# Tuning a nanobody against an HNH endonuclease

The surface this nanobody covers on its target, an HNH endonuclease, is mostly helical. Leucine, isoleucine and methionine side chains form a hydrophobic patch, accompanied by charged and polar residues and a few loops.

Target sequence: MDQEGLMFPKTQKKRKKRMKHPRSILHEKNGTCYLCMLLDGNHKKHLLLDEHHIFGGPNRMHSEETGLKVWLCLDHHTMGTLAVHRCPDTMRLMHRIGQQEYEKTHSRQQFIEIFGKSYL

Starting nanobody: QLQLVESGGGLVQPGGSLRLSCEASGFVDEIDITGWYRQAPGKQRELVAFILSPGPTFYADSVKGRFTISRDNAKNTVYLQMNSLRPEDTAIYYCAARAVVRGRRDMYWGKGTPVTVSS

Here is the predicted structure of the unmutated complex.
């Protein structure tokens, strides 16, 4: 509780402990690409996968903290015609999947308060 | 354990219609996504359509405007209505679900139902 009678510029921001990287609530980190599985039905193992946060930009930390992340091969992350960063329909699909998972334990209103809008 | 059983496949002329059904049964904690995939001889399996548990749908470009995915929750069944069928739609059609069973999330597959579009 701050003292309100003082014009005191306090940097009271308690530095939060660095959080452990939460596990994904969508995808096990096991060498598979989430979108190879979902779009191609292909469970092959990849040597290199990129971590992709379902909600990016200003919401990236929220996406990390809630485990709303998956692992994608280069083709589905950035390079292919269906890549999440090249194909708006793929990005929207991922947003909808992430919101669906979040709302299993939270309300629509809670989602909108954190992520800014609803994709469902 | 979760089982998916497809039905409704068969032989149809170009321009015709078919309705595939996928009935889910058995133990499952949650089903997140149900969808249809197809595999033609000598080709890789490809997505046809999804329906997410809250209702939104997703379609491959090759079927947009011709195919419709829907769900009947009372029957635990997901349908694929296929209109304006073309010979290139010939494939084995598989129902699949992304689901949680005993706390583990995985993909579950039906055995497939063949669809042949030919004169």
């Amino acid at each position: 509780m701050d003292q309100e009678g003082l014009m005191f510029p306090k940097t009271q921001k308690k530095r939060k402990k660095r959080m452990k990287h939460p596990r994904s609530i969508l995808h096990e980190k096991n060498g598979t690409c989430y979108l190879c599985m979902l779009l191609d039905g292909n469970h092959k193992k990849h040597l290199l996968l990129d971590e992709h946060h379902i909600f990016g930009g200003p919401n990236r930390m929220h996406s990390e903290e809630t485990g709303l992340k998956v692992w994608l091969c280069l083709d589905h992350h950035t390079m292919g015609t269906l890549a999440v960063h090249r194909c708006p329909d793929t990005m929207r699909l991922m947003h909808r999947i992430g919101q669906q998972e979040y709302e299993k334990t939270h309300s629509r209103q809670q989602f909108i308060e954190i992520f800014g809008k609803s994709y469902l | 354990q979760l089982q998916l059983v497809e039905s409704g496949g068969g032989l149809v002329q170009p321009g015709g219609s078919l309705r595939l059904s996928c009935e889910a049964s058995g133990f499952v904690d949650e089903i997140d996504i149900t969808g249809w995939y197809r595999q033609a001889p000598g080709k890789q399996r490809e997505l046809v359509a999804f329906i997410l548990s809250p209702g939104p749908t997703f379609y491959a470009d090759s079927v947009k405007g011709r195919f419709t995915i829907s769900r009947d929750n009372a029957k635990n069944t997901v349908y694929l209505q296929m209109n304006s069928l073309r010979p290139e739609d010939t494939a084995i059609y598989y129902c699949a679900a992304r689901a949680v069973v005993r706390g583990r999330r995985d993909m579950y597959w039906g055995k497939g139902t063949p669809v042949t579009v030919s004169s």

All structures and binding effects here are computed, not measured. Each variant makes one change to the parent, the best design so far. Numbering runs sequentially along each chain rather than following an antibody scheme, and the CDRs are the binder's variable loops.

## p.Met107Gln

What happens when glutamine replaces this CDR3 methionine?

Prediction: Binding is much weaker. In the parent, Met107 rests against target Met37 and His43, whereas the variant cannot be placed reliably. Glutamine is similar in length, but its polar amide probably suits that spot poorly.

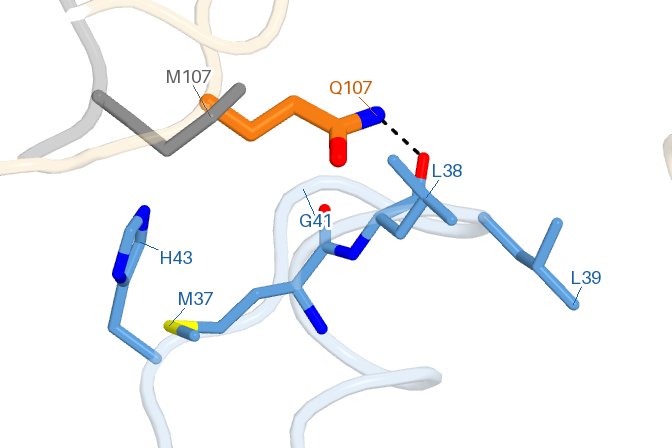
The p.Met107Gln site, with the old side chain gray, the new one orange and target residues, including Met37 and His43, blue. Dashes in these pictures mark polar contacts in a single prediction; the text follows the consensus of the predictions, so the two can differ.

## p.Phe58Tyr

How does adding a hydroxyl to this CDR2 ring affect binding?

Prediction: The variant falls far behind in silico. Phe58 lies against target Asp89 and Leu93, and tyrosine yields no dependable binding arrangement. The site may lack room or a suitable partner for the hydroxyl.

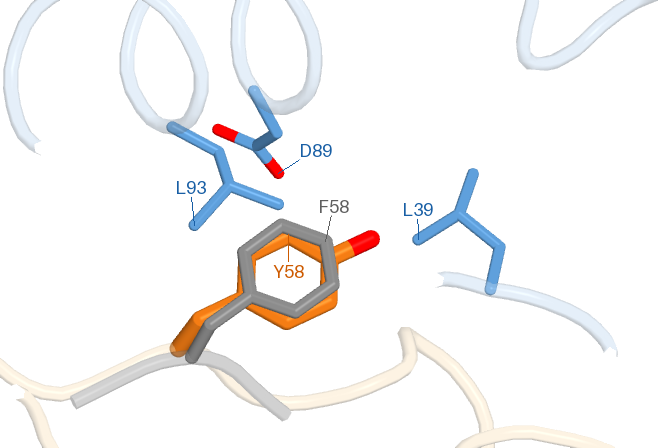
The p.Phe58Tyr change beside target Leu39, Asp89 and Leu93.

## p.Phe58Pro

What about proline at the same position?

Prediction: It is far inferior by the score, and its placement is uncertain. Proline removes the aromatic surface that meets target Asp89 and Leu93, and may also distort the binder's backbone.

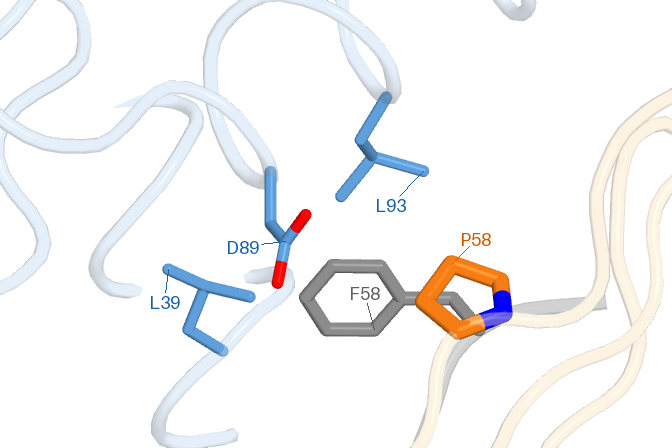
The p.Phe58Pro variant laid onto the parent's pose, near target Leu39, Asp89 and Leu93.

## p.Ile33Val

Does trimming one carbon from this CDR1 residue matter?

Prediction: The variant is expected to bind much more weakly. Ile33 touches both Leu38 and Ile97 of the target. Valine may be too short to span them, though the modelled complex is too uncertain to confirm this.

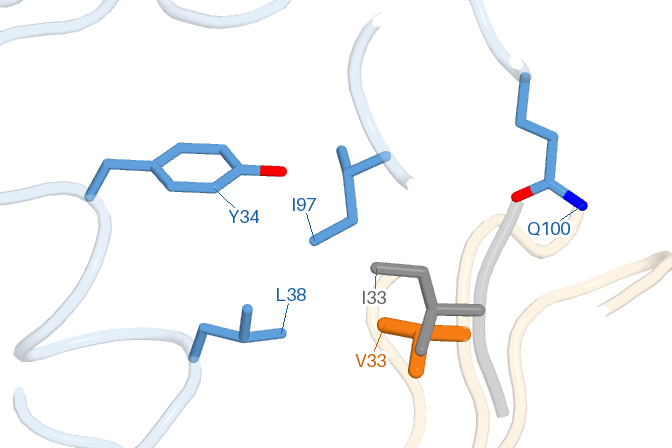
The p.Ile33Val change among target Tyr34, Leu38, Ile97 and Gln100.

## p.Phe58Ile

How does isoleucine compare with phenylalanine in CDR2?

Prediction: It underperforms badly in silico, with no trustworthy geometry. Since isoleucine is also hydrophobic, this result joins those for tyrosine and proline in suggesting that target Asp89 and Leu93 favor a flat, unsubstituted ring.

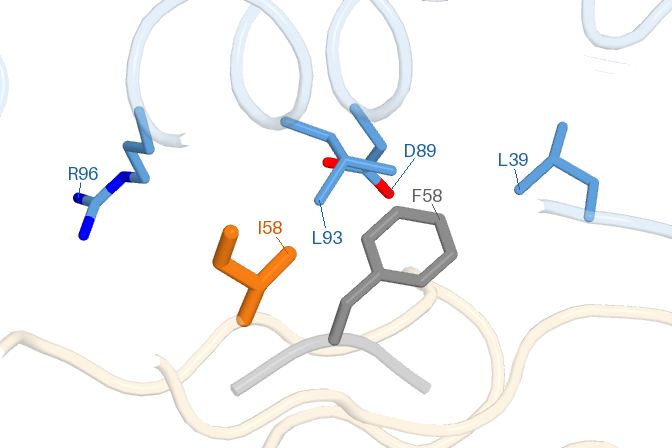
The p.Phe58Ile change with target Leu39, Asp89, Leu93 and Arg96.

## p.Arg105Asn

What does a short, neutral amide do in place of this CDR3 arginine?

Prediction: Binding is weaker. Arg105 hydrogen-bonds to the backbone of target Ile25 and forms a salt bridge with Glu101, despite the nearby positive Lys104. Asparagine only grazes target Leu26. Elsewhere, binder Glu30 loses its packing and salt bridge with target Lys104, and binder Arg98 loses contact with target Met37.

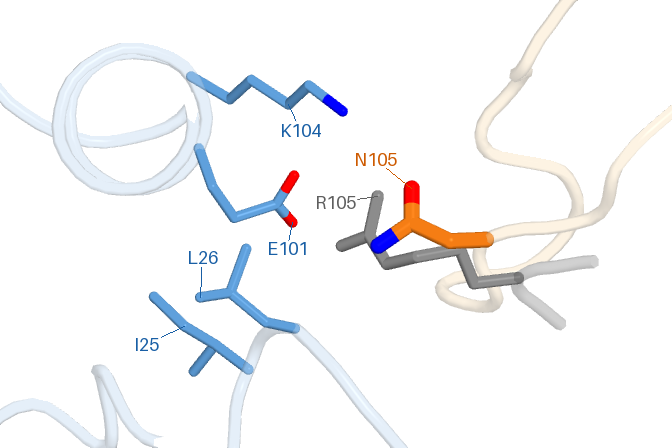
The p.Arg105Asn change near target Ile25, Leu26, Glu101 and Lys104.

## p.Glu30Ser

What follows from swapping this CDR1 glutamate for serine?

Prediction: Binding is about the same, and the parent stays. Glu30 lies against target Lys104 in a salt bridge, while serine scarcely reaches it. Removing the charge may also relieve repulsion from target Glu101, offsetting the loss.

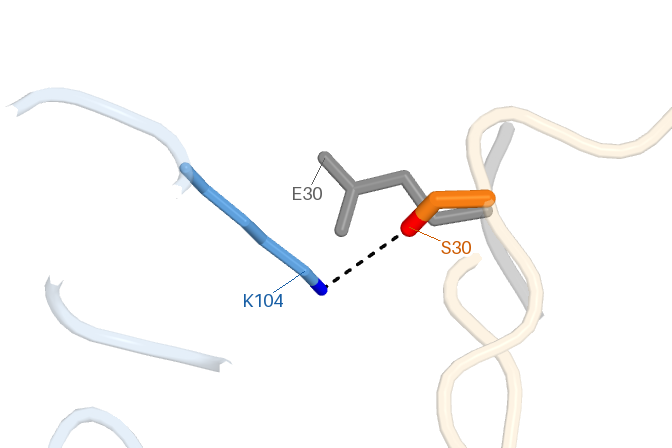
The p.Glu30Ser change beside target Lys104.

## p.Leu52Val

How does a shorter hydrophobic side chain fare at this CDR2 position?

Prediction: It comes out far behind. Leu52 nestles against target Arg96 and Ile97. The variant has no reliable fit to inspect, but valine plausibly lacks the reach for those contacts.

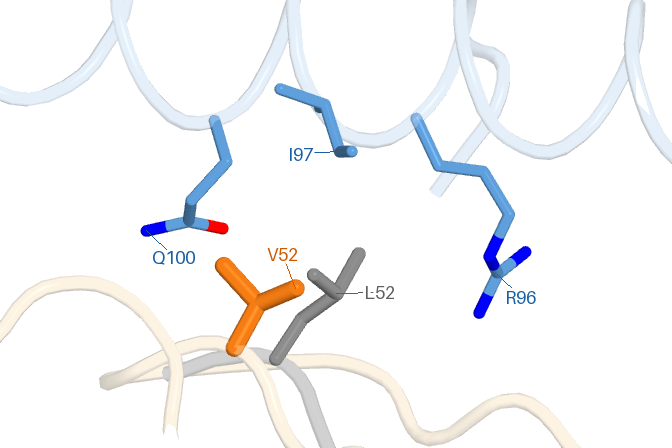
The p.Leu52Val change with target Arg96, Ile97 and Gln100.

## p.Thr57Trp

What if this CDR2 threonine becomes a large aromatic residue?

Prediction: Computed binding is much weaker. Thr57 only brushes target Arg96, and with tryptophan the whole complex becomes uncertain. Such a slight contact does not explain the drop, although the added bulk might disturb the loop.

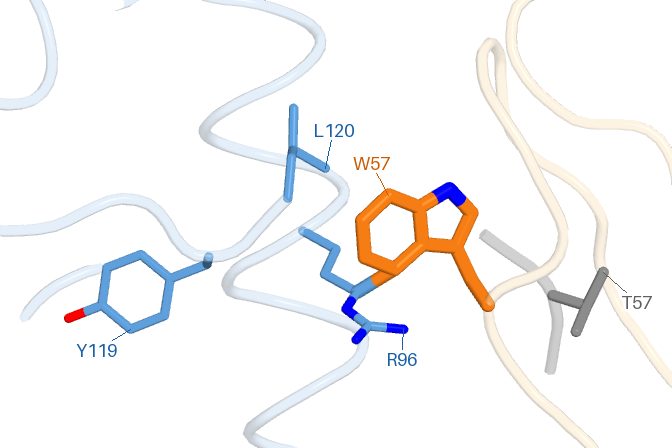
The p.Thr57Trp change near target Arg96, Tyr119 and Leu120.

## p.Arg105Val

How does valine compare with arginine at this CDR3 position?

Prediction: It is far inferior by the score, with no convincing placement. Valine's side chain can supply neither the hydrogen bond to target Ile25 nor the salt bridge to Glu101. As with asparagine, losing arginine's reach and charge is a likely cost.

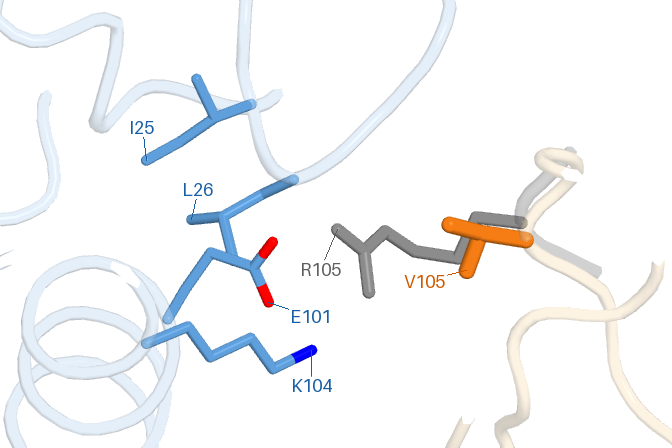
The p.Arg105Val change among target Ile25, Leu26, Glu101 and Lys104.

## p.Ser53Ala

What does removing this CDR2 hydroxyl do?

Prediction: The variant outperforms the parent in silico and takes its place. Both serine and alanine hydrogen-bond to target Gln100 through their backbone, so that bond needs no hydroxyl. The unchanged contact leaves the gain unexplained.

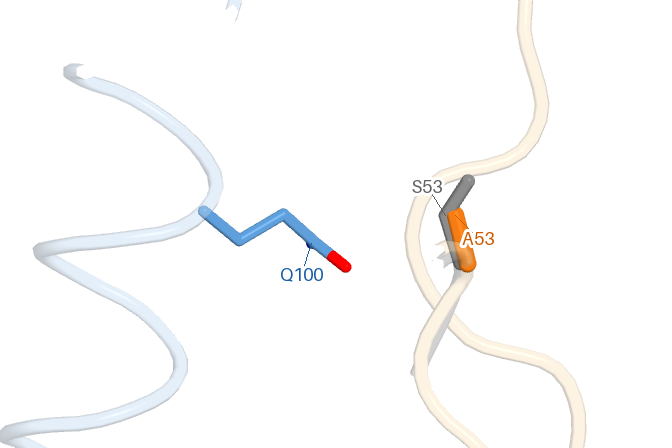
The p.Ser53Ala change beside target Gln100.

## p.Glu30Thr

With Ala53 carried forward, how does threonine fare at this CDR1 position?

Prediction: Binding is much weaker. Glu30's salt bridge to target Lys104 is no longer possible, and the variant's contacts cannot be assigned. Serine also removes the charge without a clear penalty, so threonine's branched shape or the different parent may be responsible.

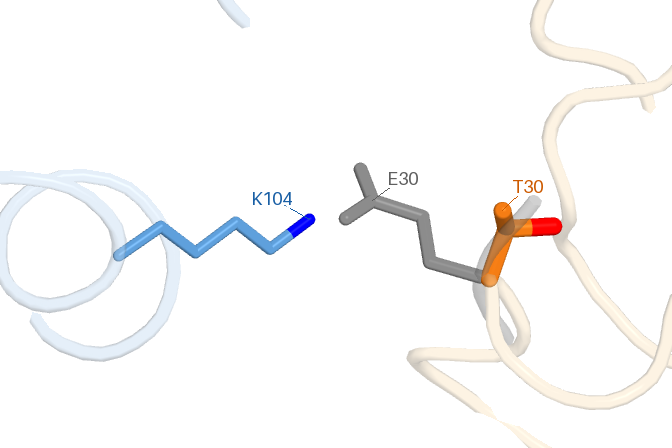
The p.Glu30Thr variant overlaid on the parent's pose, beside target Lys104.

## p.Leu52Gly

What happens when this CDR2 side chain is removed entirely?

Prediction: The variant underperforms by a wide margin, and its position on the target is unresolved. Glycine cannot replace leucine's contacts with target Arg96 and Ile97, and it adds flexibility. Together with valine, it suggests that leucine's reach matters.

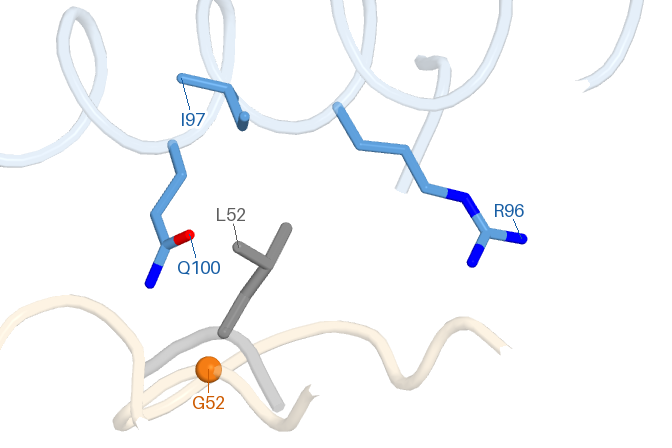
The p.Leu52Gly change near target Arg96, Ile97 and Gln100.

## p.Arg98Leu

What comes of trading this CDR3 charge for a hydrophobic side chain?

Prediction: The variant is expected to bind more tightly and becomes the parent. Arg98 hydrogen-bonds to the backbone of target Leu26 and touches Met37. Leucine keeps only the Met37 contact. A nonpolar partner may suit that methionine better, and arginine's hydrogen bond may not repay the cost of partly burying a charge.

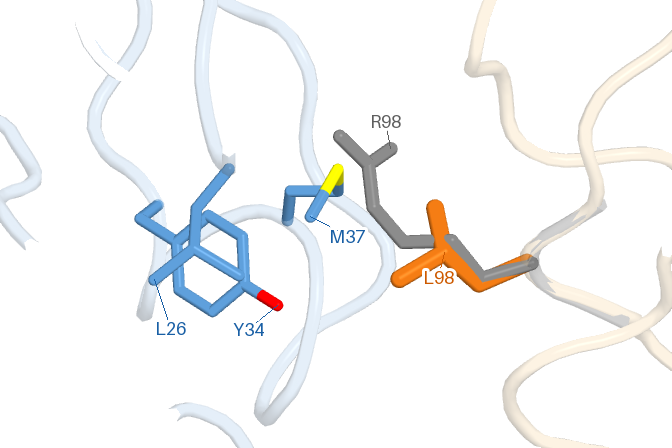
The p.Arg98Leu change with target Leu26, Tyr34 and Met37.

## p.Pro56Arg

How does arginine do in place of this CDR2 proline?

Prediction: It comes out far behind. Pro56 sits against target Arg96 and Leu120, while the variant gives no credible complex. Arginine could repel target Arg96, and the loop may also depend on proline's rigidity.

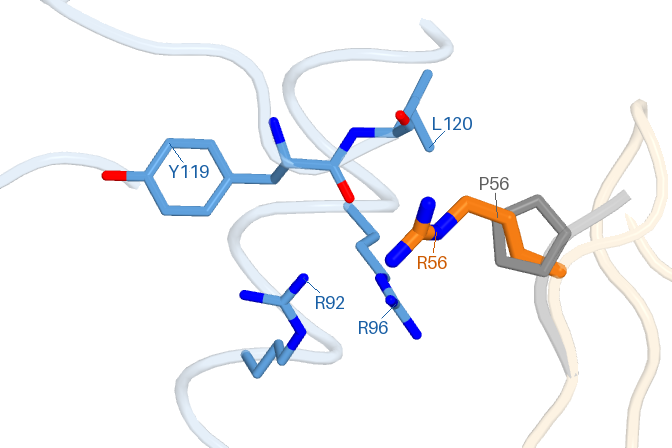
The p.Pro56Arg variant laid onto the parent's pose, near target Arg92, Arg96, Tyr119 and Leu120.

## p.Pro54Ala

What does alanine do in place of the nearby CDR2 proline?

Prediction: Binding is stronger, and the change is kept. Alanine preserves proline's contacts with target Gln100 and Leu120 and adds a hydrogen bond from its own backbone to Gln100. Binder Leu52 now touches Gln100 too. Unlike proline, alanine has a backbone NH to donate, which probably contributes to the gain.

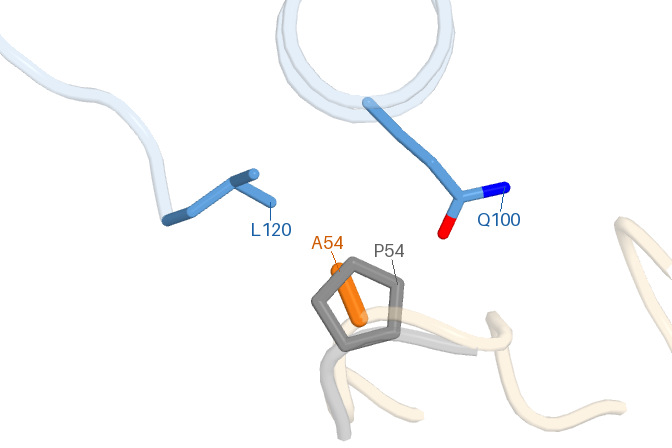
The p.Pro54Ala change beside target Gln100 and Leu120.

## The design with p.Ser53Ala, p.Pro54Ala and p.Arg98Leu

The best design carries these three changes and is predicted to bind much more tightly than the starting nanobody, with a confidently modelled interface.

Final sequence: QLQLVESGGGLVQPGGSLRLSCEASGFVDEIDITGWYRQAPGKQRELVAFILAAGPTFYADSVKGRFTISRDNAKNTVYLQMNSLRPEDTAIYYCAALAVVRGRRDMYWGKGTPVTVSS

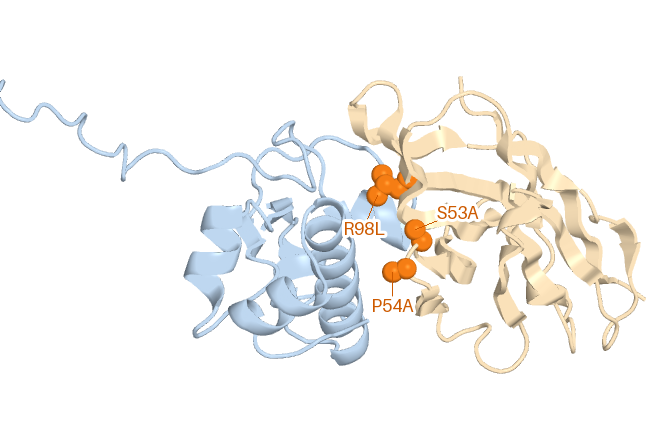
The whole final complex, with the target pale blue, the binder pale orange and the side chains from p.Ser53Ala, p.Pro54Ala and p.Arg98Leu as orange spheres.

## What this target wants from a binder

The predictions favor closely fitted nonpolar side chains: binder Ile33 against target Leu38 and Ile97, Leu52 against Arg96 and Ile97, Pro56 against Arg96 and Leu120, Phe58 against Asp89 and Leu93, and Leu98 and Met107 against Met37. Binder Tyr37, Leu47, Phe50 and Trp109 also cover the target stretch from Leu38 to Gly41, though no variant tests them.

On the polar side, they favor a long, positive arginine at binder position 105, reaching target Ile25 and Glu101. They also favor alanines at binder positions 53 and 54, whose backbones hydrogen-bond to target Gln100.

The changes to avoid in the binder, by these predictions, are shortening Ile33 or Leu52, altering the Phe58 ring, and placing glutamine at 107, arginine at 56 or tryptophan at 57. Position 30 can do without its salt bridge when it holds serine, at least in the starting design, but threonine there is disfavored.